# Side-chain replacements in a minibinder against bacterial acylphosphatase

Target, bacterial acylphosphatase: MKKTMHCFVSGRVQGVCFRMETCEQAQLFGLTGWVRNLPDGRVEVMASGEETQLKQLRDWLKQGPDLARVLNVEYEELEHQEFDGFTIR

Starting minibinder: RSRREARRERIRQLLEDMGDFAADLSEERLEELVERGEVAAPSERMARFLRFARRELRRIDRELA

Modelled complex:
């Protein structure tokens, strides 16, 4: 069953290839959506796909890239939304 | 040109995402490294980055050609 999740990643997460690696993982998992840096230093992710693969992405986000130091991942489920591929914003 | 602008924007985003890892790279240098492909990346992280950048720029070229 397809869902959409909206995630916010806190920590030392900008300037450490977070967006690139999130795109790679999401594409590998067959998810669509986007990832962007926020002005407050967080990384924001919007991802759509099957619940199993969304959980895989959430679990990956808790670790992030090797250079990242993830302190927290907050998320909420939203009504399913359609996206064209998975992109960096 | 629209394609050229899209490529420049994506290159800026990619360099920003690398942060200090790419502090010595210019937009022009990144384009040169992407054109050369995988032959002489200075590190595994750079090779991974160049592979990703190449895919992103090729996608833009196809969509806006």
């Amino acid at each position: 069953m397809k869902k959409t999740m909206h995630c916010f990643v806190s920590g030392r997460v900008q300037g450490v290839c977070f967006r690139m690696e999130t795109c790679e993982q999401a594409q590998l998992f067959g998810l669509t959506g986007w990832v962007r840096n926020l002005p407050d230093g967080r990384v924001e992710v919007m991802a759509s796909g099957e619940e199993t693969q969304l959980k895989q992405l959430r679990d990956w986000l808790k670790q992030g890239p090797d250079l990242a130091r993830v302190l927290n991942v907050e998320y909420e489920e939203l009504e399913h939304q359609e996206f064209d591929g998975f992109t960096i914003r | 040109r629209s394609r050229r602008e899209a490529r420049r924007e994506r290159i800026r985003q990619l360099l920003e995402d690398m942060g200090d890892f790419a502090a010595d790279l210019s937009e022009e240098r990144l384009e040169e490294l992407v054109e050369r492909g995988e032959v002489a990346a200075p590190s595994e992280r750079m090779a991974r980055f160049l592979r990703f950048a190449r895919r992103e720029l090729r996608r833009i070229d196809r969509e806006l050609a």

All structures and binding effects described here were predicted by a model, and none was measured in an experiment.

## Round 1: M18R/R48K

The binder replacements M18R, in helix 1, and R48K, in helix 3, were together expected to reduce affinity. M18 had rested against target C17, whereas arginine only grazed G15 and C17. R48 had lain along target M20, E21 and E24, forming salt bridges with the glutamates. Lysine kept only the bridge to E21, and binder F49 also lost contact with target M20. Either replacement could have been costly, and the starting design remained the baseline.

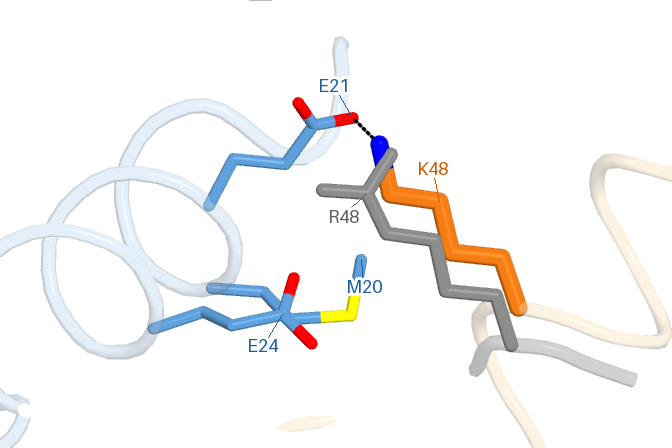
R48K beside target M20, E21 and E24, with the old side chain in gray, the new one in orange and target residues in blue. In every panel, a dashed line is a polar contact in that particular model; the discussion ignores those that don't recur across predictions.

## Round 2: Q13I/A41S

With Q13I in helix 1 and A41S in a loop, the modelled interface improved. Isoleucine gave up a backbone hydrogen bond between Q13 and target R19 but kept the contact with target I88, for which a nonpolar side chain was plausibly the better partner. Binder position 41 had no lasting contact with the target before or after, although its contribution could not be separated out. Both replacements entered the baseline.

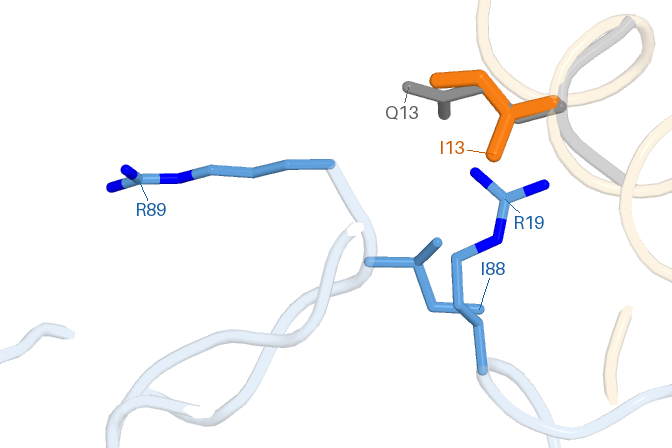
Q13I with target R19, I88 and R89.

## Round 3: E16R

The predicted effect of E16R, in helix 1, was negative. Glutamate had formed a salt bridge with target R19, while the new arginine made only glancing contact with target G15 and R19. Exchanging an attractive pair for like charges probably explained the decline, and E16 was retained.

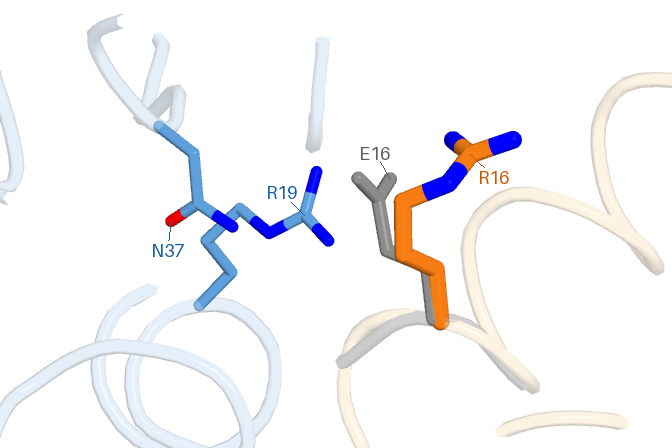
E16R near target R19 and N37.

## Round 4: R48W/F52I

R48W/F52I, both in helix 3, made the design far less likely to bind, by the model. In the baseline, R48 paired with target E21 and E24, and the F52 ring lay against target M20, C23, E24 and I88. The variant could not be placed reliably on the target, so its contacts were unknown. Tryptophan lacks the charge for those salt bridges and isoleucine offers less surface than phenylalanine, so either could have contributed. Neither was kept.

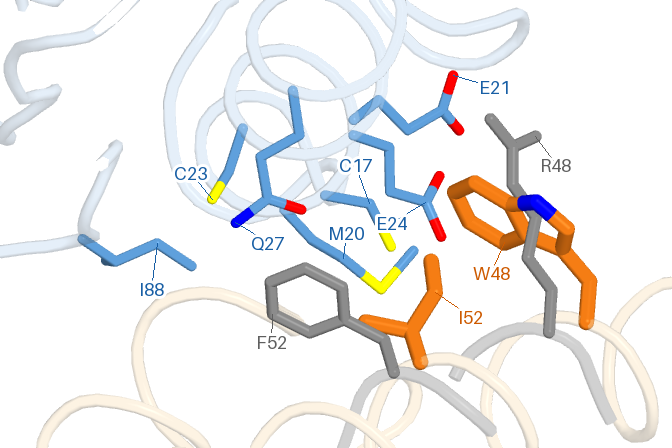
R48W/F52I laid onto the baseline pose, with target M20, E21, C23, E24 and I88.

## Round 5: R45W/R48Y

A large reduction in affinity was expected from R45W/R48Y. These helix 3 arginines had contacted different parts of the target: R45 the loop residue L67, and R48 the helical residues M20, E21 and E24. No dependable binding geometry emerged with aromatic rings in their place. As in round 4, removing the positive charge opposite the target glutamates was a plausible cause, though again not an isolated one. The baseline stood.

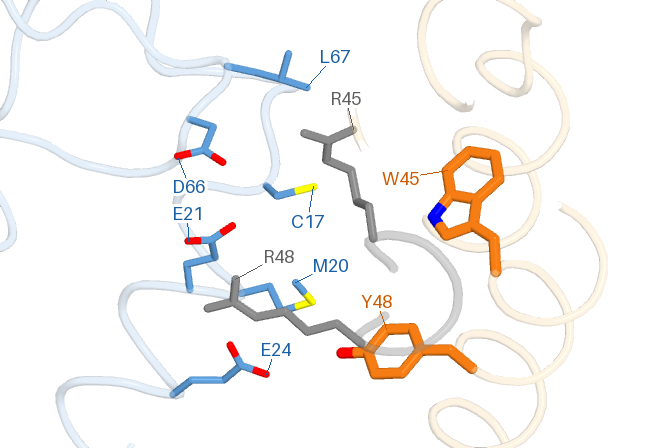
R45W/R48Y superimposed on the baseline pose, near target M20, E21, E24, D66 and L67.

## Round 6: D17E

The modelled interface deteriorated with D17E, in helix 1. The aspartate had hydrogen-bonded to the backbone of target F18, R19 and M20, formed a salt bridge with R19 and nestled against C17 and R19. Glutamate preserved all of this, but the main-chain hydrogen bonding between binder position 17 and target V16 and C17 disappeared. The extra methylene group apparently let the carboxylate occupy its site only by displacing the binder's backbone. D17 stayed.

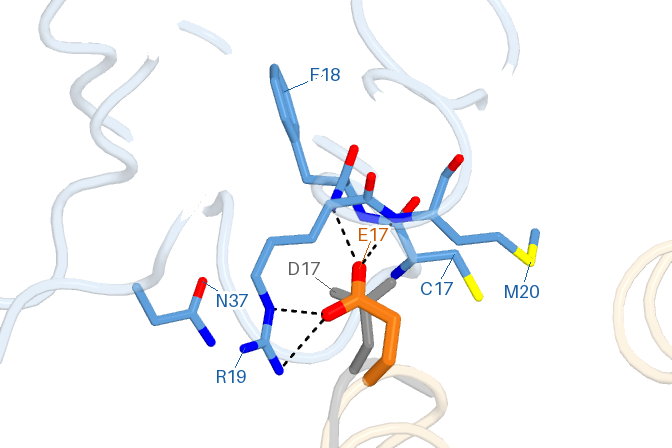
D17E among target C17, F18, R19, M20 and N37.

## Round 7: E16I/F52D

Combining E16I in helix 1 with F52D in helix 3 had a strongly negative predicted effect, and the pair was discarded. The model found no trustworthy arrangement of the complex, leaving only the old contacts as a guide. Isoleucine could not reproduce the salt bridge to target R19. Aspartate would have put a negative charge where F52 had met target M20, C23 and I88, a largely nonpolar patch bordered by the acidic E24. How the damage was shared remained unresolved.

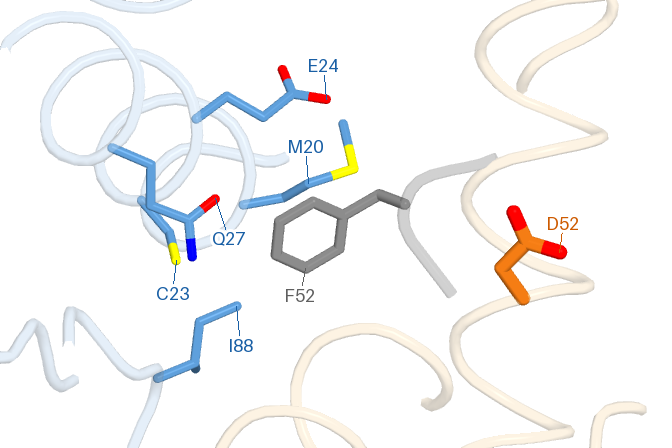
F52D laid onto the baseline pose, with target M20, C23, E24, Q27 and I88.

## Round 8: D17F

On its own, D17F was expected to reduce affinity sharply. A phenyl ring at this helix 1 position could neither accept the hydrogen bonds from the backbone of target F18, R19 and M20 nor form a salt bridge with R19, and the variant had no well-defined position on the target. Together with round 6, this suggested that D17 was an anchor whose polarity and size both mattered. It was retained.

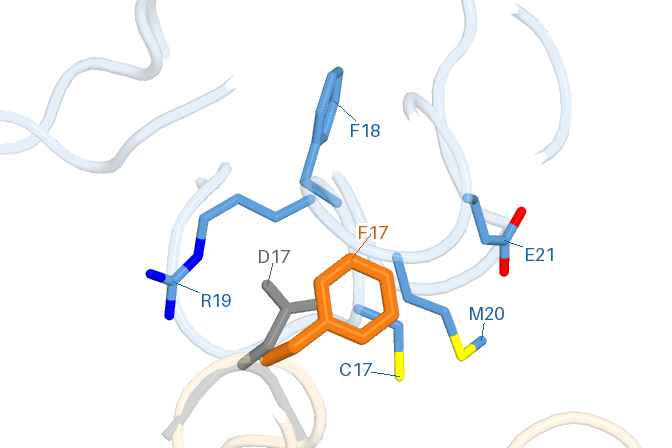
D17F overlaid on the baseline pose, beside target C17, F18, R19, M20 and E21.

## Round 9: M18A

M18A, in helix 1, made the design more likely to bind, by the model, and joined the baseline. Methionine had packed against target C17, whereas alanine only brushed G15 and C17, so the contacts did not explain the gain. One possibility was that a small, helix-favoring residue allowed the neighboring binder D17 to settle more easily against the target loop.

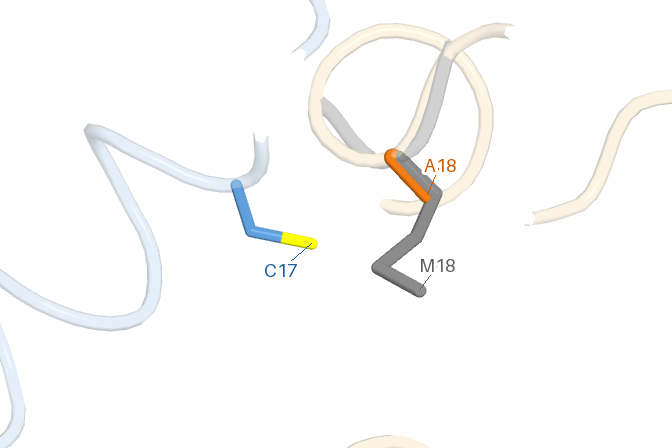
M18A next to target C17.

## Round 10: R10W/E16Q

Under R10W/E16Q, both in helix 1, the modelled interface deteriorated markedly. R10 had hydrogen-bonded to the backbone of target I88, and tryptophan lay against that residue instead. At binder position 16, the salt bridge to target R19 became a hydrogen bond from a neutral amide. Each position therefore kept its partner but changed the kind of interaction. The lost negative charge, the bulk of the indole or both may have been responsible, and the baseline was left as it was.

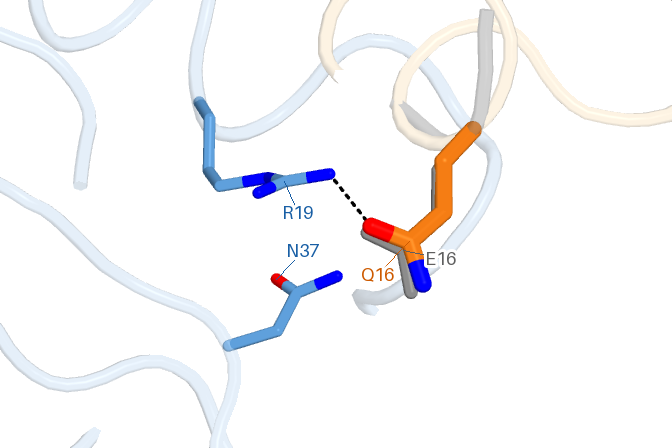
E16Q with target R19 and N37.

## Round 11: D24G

The loop replacement D24G left predicted affinity essentially unchanged. Neither aspartate nor glycine made persistent contact with the target, consistent with a position that contributed little to recognition. The replacement was not carried forward.

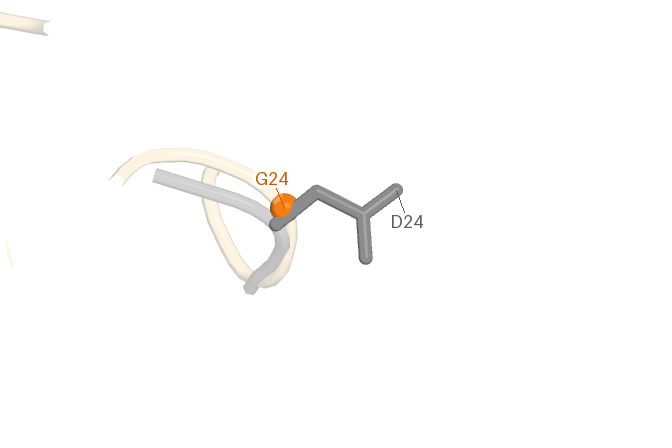
D24G, with no target residue near enough to be drawn.

## Round 12: I13L/E16D

The predicted effect of I13L/E16D, in helix 1, was about neutral. Leucine kept the contact with target I88 and also reached R19 and R89, while aspartate maintained the salt bridge to R19. Each replacement preserved the chemical class of its position, which may be why the pair was tolerated. The broader contact brought no evident net benefit, and the baseline kept I13 and E16.

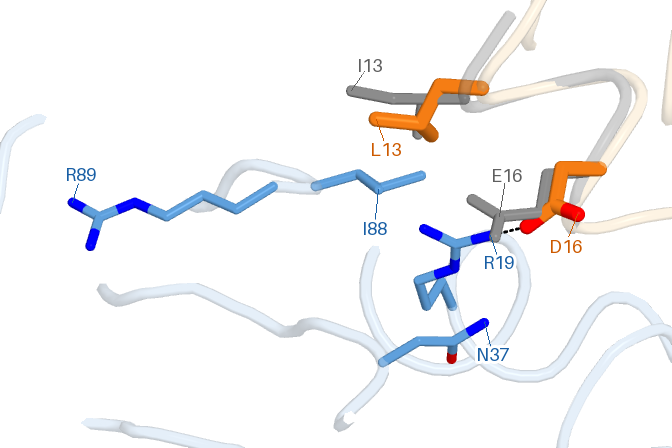
I13L/E16D near target R19, N37, I88 and R89.

## Round 13: D17V/A18L

By the model, the design carrying D17V/A18L was much less likely to bind. These adjacent helix 1 positions had faced the target around C17, and the variant adopted no reliable binding mode. Valine removed the carboxylate that had engaged target R19 and the surrounding backbone, a probable cause in view of round 8. Leucine also restored bulk where trimming had helped in round 9. Neither replacement was adopted.

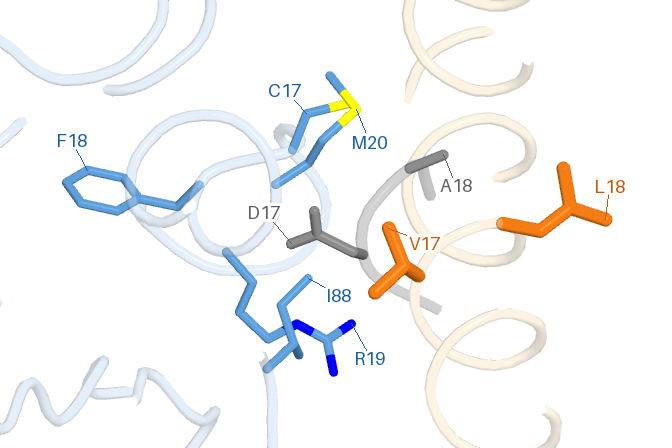
D17V/A18L with target C17, F18, R19, M20 and I88.

## Round 14: A18I/R48K

A18I in helix 1 and R48K in helix 3 were expected to reduce affinity greatly, and the baseline did not change. Alanine had sat lightly beside target G15 and C17, and arginine had bridged to target E21 and E24. The placement of the variant was too uncertain to assign new contacts. A branched isoleucine may have crowded the target loop, and lysine had already proved an incomplete substitute for the arginine contacts in round 1. In both rounds, however, R48K came with a change at position 18, so its own cost was unknown.

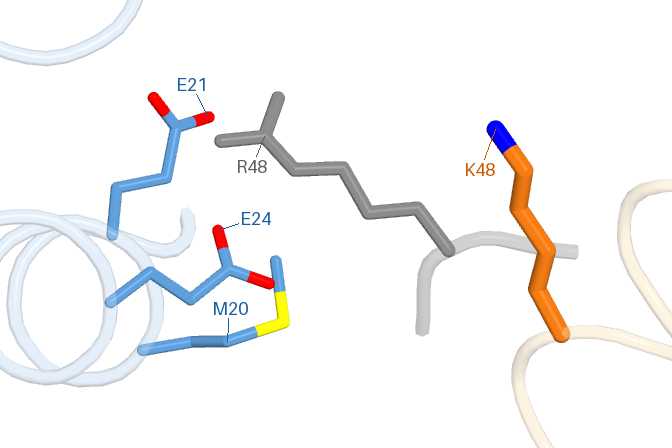
R48K laid onto the baseline pose, beside target M20, E21 and E24.

## Round 15: R10I/E16D

R10I and E16D, both in helix 1, were expected to enhance affinity, and the variant became the baseline. Isoleucine traded the arginine's hydrogen bond to the backbone of target I88 for packing against that residue. Aspartate retained the salt bridge to target R19, and binder I13 gained contact with target R89. Since E16D had been part of a neutral pair in round 12, a compact nonpolar group beside I88 was an attractive explanation, but neither replacement was tested alone.

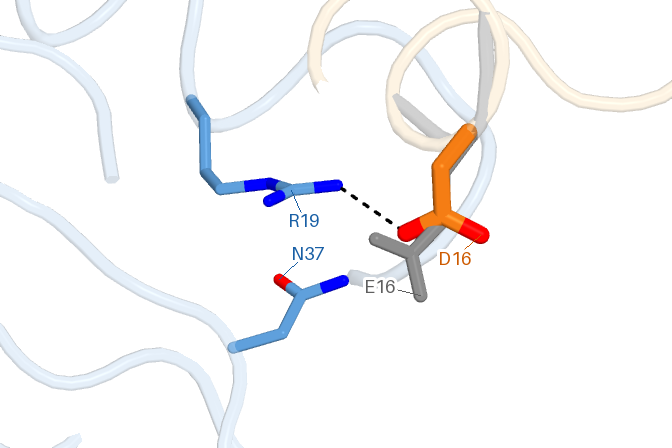
E16D beside target R19 and N37.

## Round 16: E28D/A40P

With E28D in helix 2 and A40P in a loop, the modelled interface was about as good as before. Neither position engaged the target steadily, with the old residue or the new. Shortening the acid and restricting the loop with proline seemed to matter little in combination, and the pair was not kept.

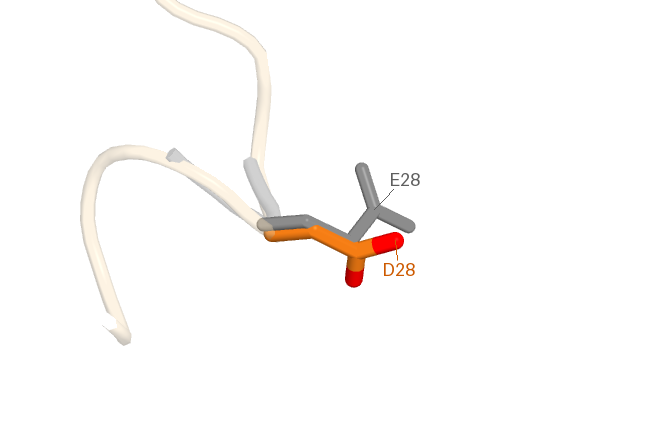
E28D, with no target residue within drawing distance.

## Round 17: D20E/E28D

D20E/E28D made no appreciable difference to predicted affinity. Binder position 20, in a loop, only skimmed target G15 as either aspartate or glutamate, and position 28 in helix 2 again had no stable target contact. Both replacements conserved charge outside the core of the interface, which probably accounted for the indifference. The baseline was retained.

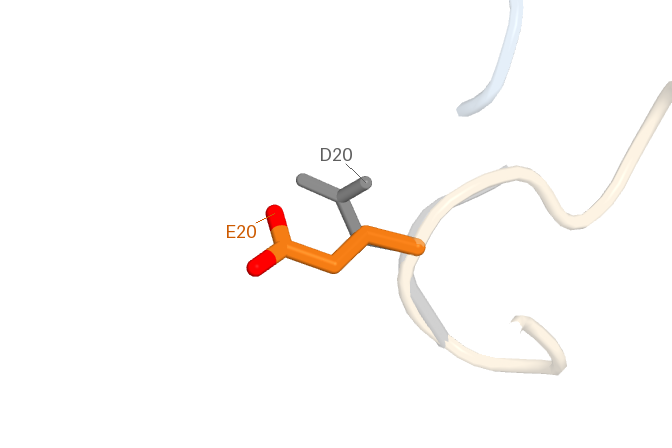
D20E, with no target residue close enough to appear.

## The final design

The best design overall was the baseline established in round 15: RSRREARREIIRILLDDAGDFAADLSEERLEELVERGEVASPSERMARFLRFARRELRRIDRELA

It differed from the start by R10I/Q13I/E16D/M18A/A41S and was far more likely to bind, by the model, with a confidently predicted interface. Helix 1 engaged the target from V16 to M20 and at I88 and R89, while helix 3 covered the target helix from M20 to E24 and reached L67 and I88. A possible repulsion between binder E63 and target D84 went untested.

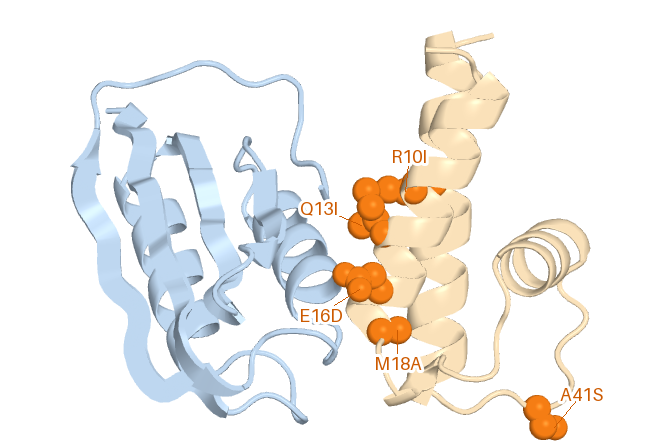
The whole final complex, with the target in pale blue, the binder in pale orange and the side chains that differ from the start as orange spheres.

## What the predictions favored against this target

The clearest preference was for aspartate at binder position 17, where it met the backbone of target F18, R19 and M20 and the charge of R19 while allowing main-chain hydrogen bonding to V16 and C17. Even glutamate was less favorable there. On either side, the predictions favored an acid of either length at position 16, paired with target R19, and a small residue, alanine, at position 18. Medium-sized aliphatic side chains at positions 10 and 13 appeared to suit target I88, although the evidence came from paired replacements.

In helix 3, the favored design kept arginine at 48 opposite target E21 and E24, phenylalanine at 52 against target M20, C23 and I88, and arginine at 45 beside target L67. Every variant that altered these residues had a negative predicted effect, though none was changed alone. The replacements at peripheral binder positions 20, 24, 28 and 40 offered no predicted gain.

The predictions thus argued against lengthening or removing the acid at binder position 17, neutralizing or reversing the charge at 16, adding bulk at 18, and giving up the arginine at 48 or the aromatic ring at 52.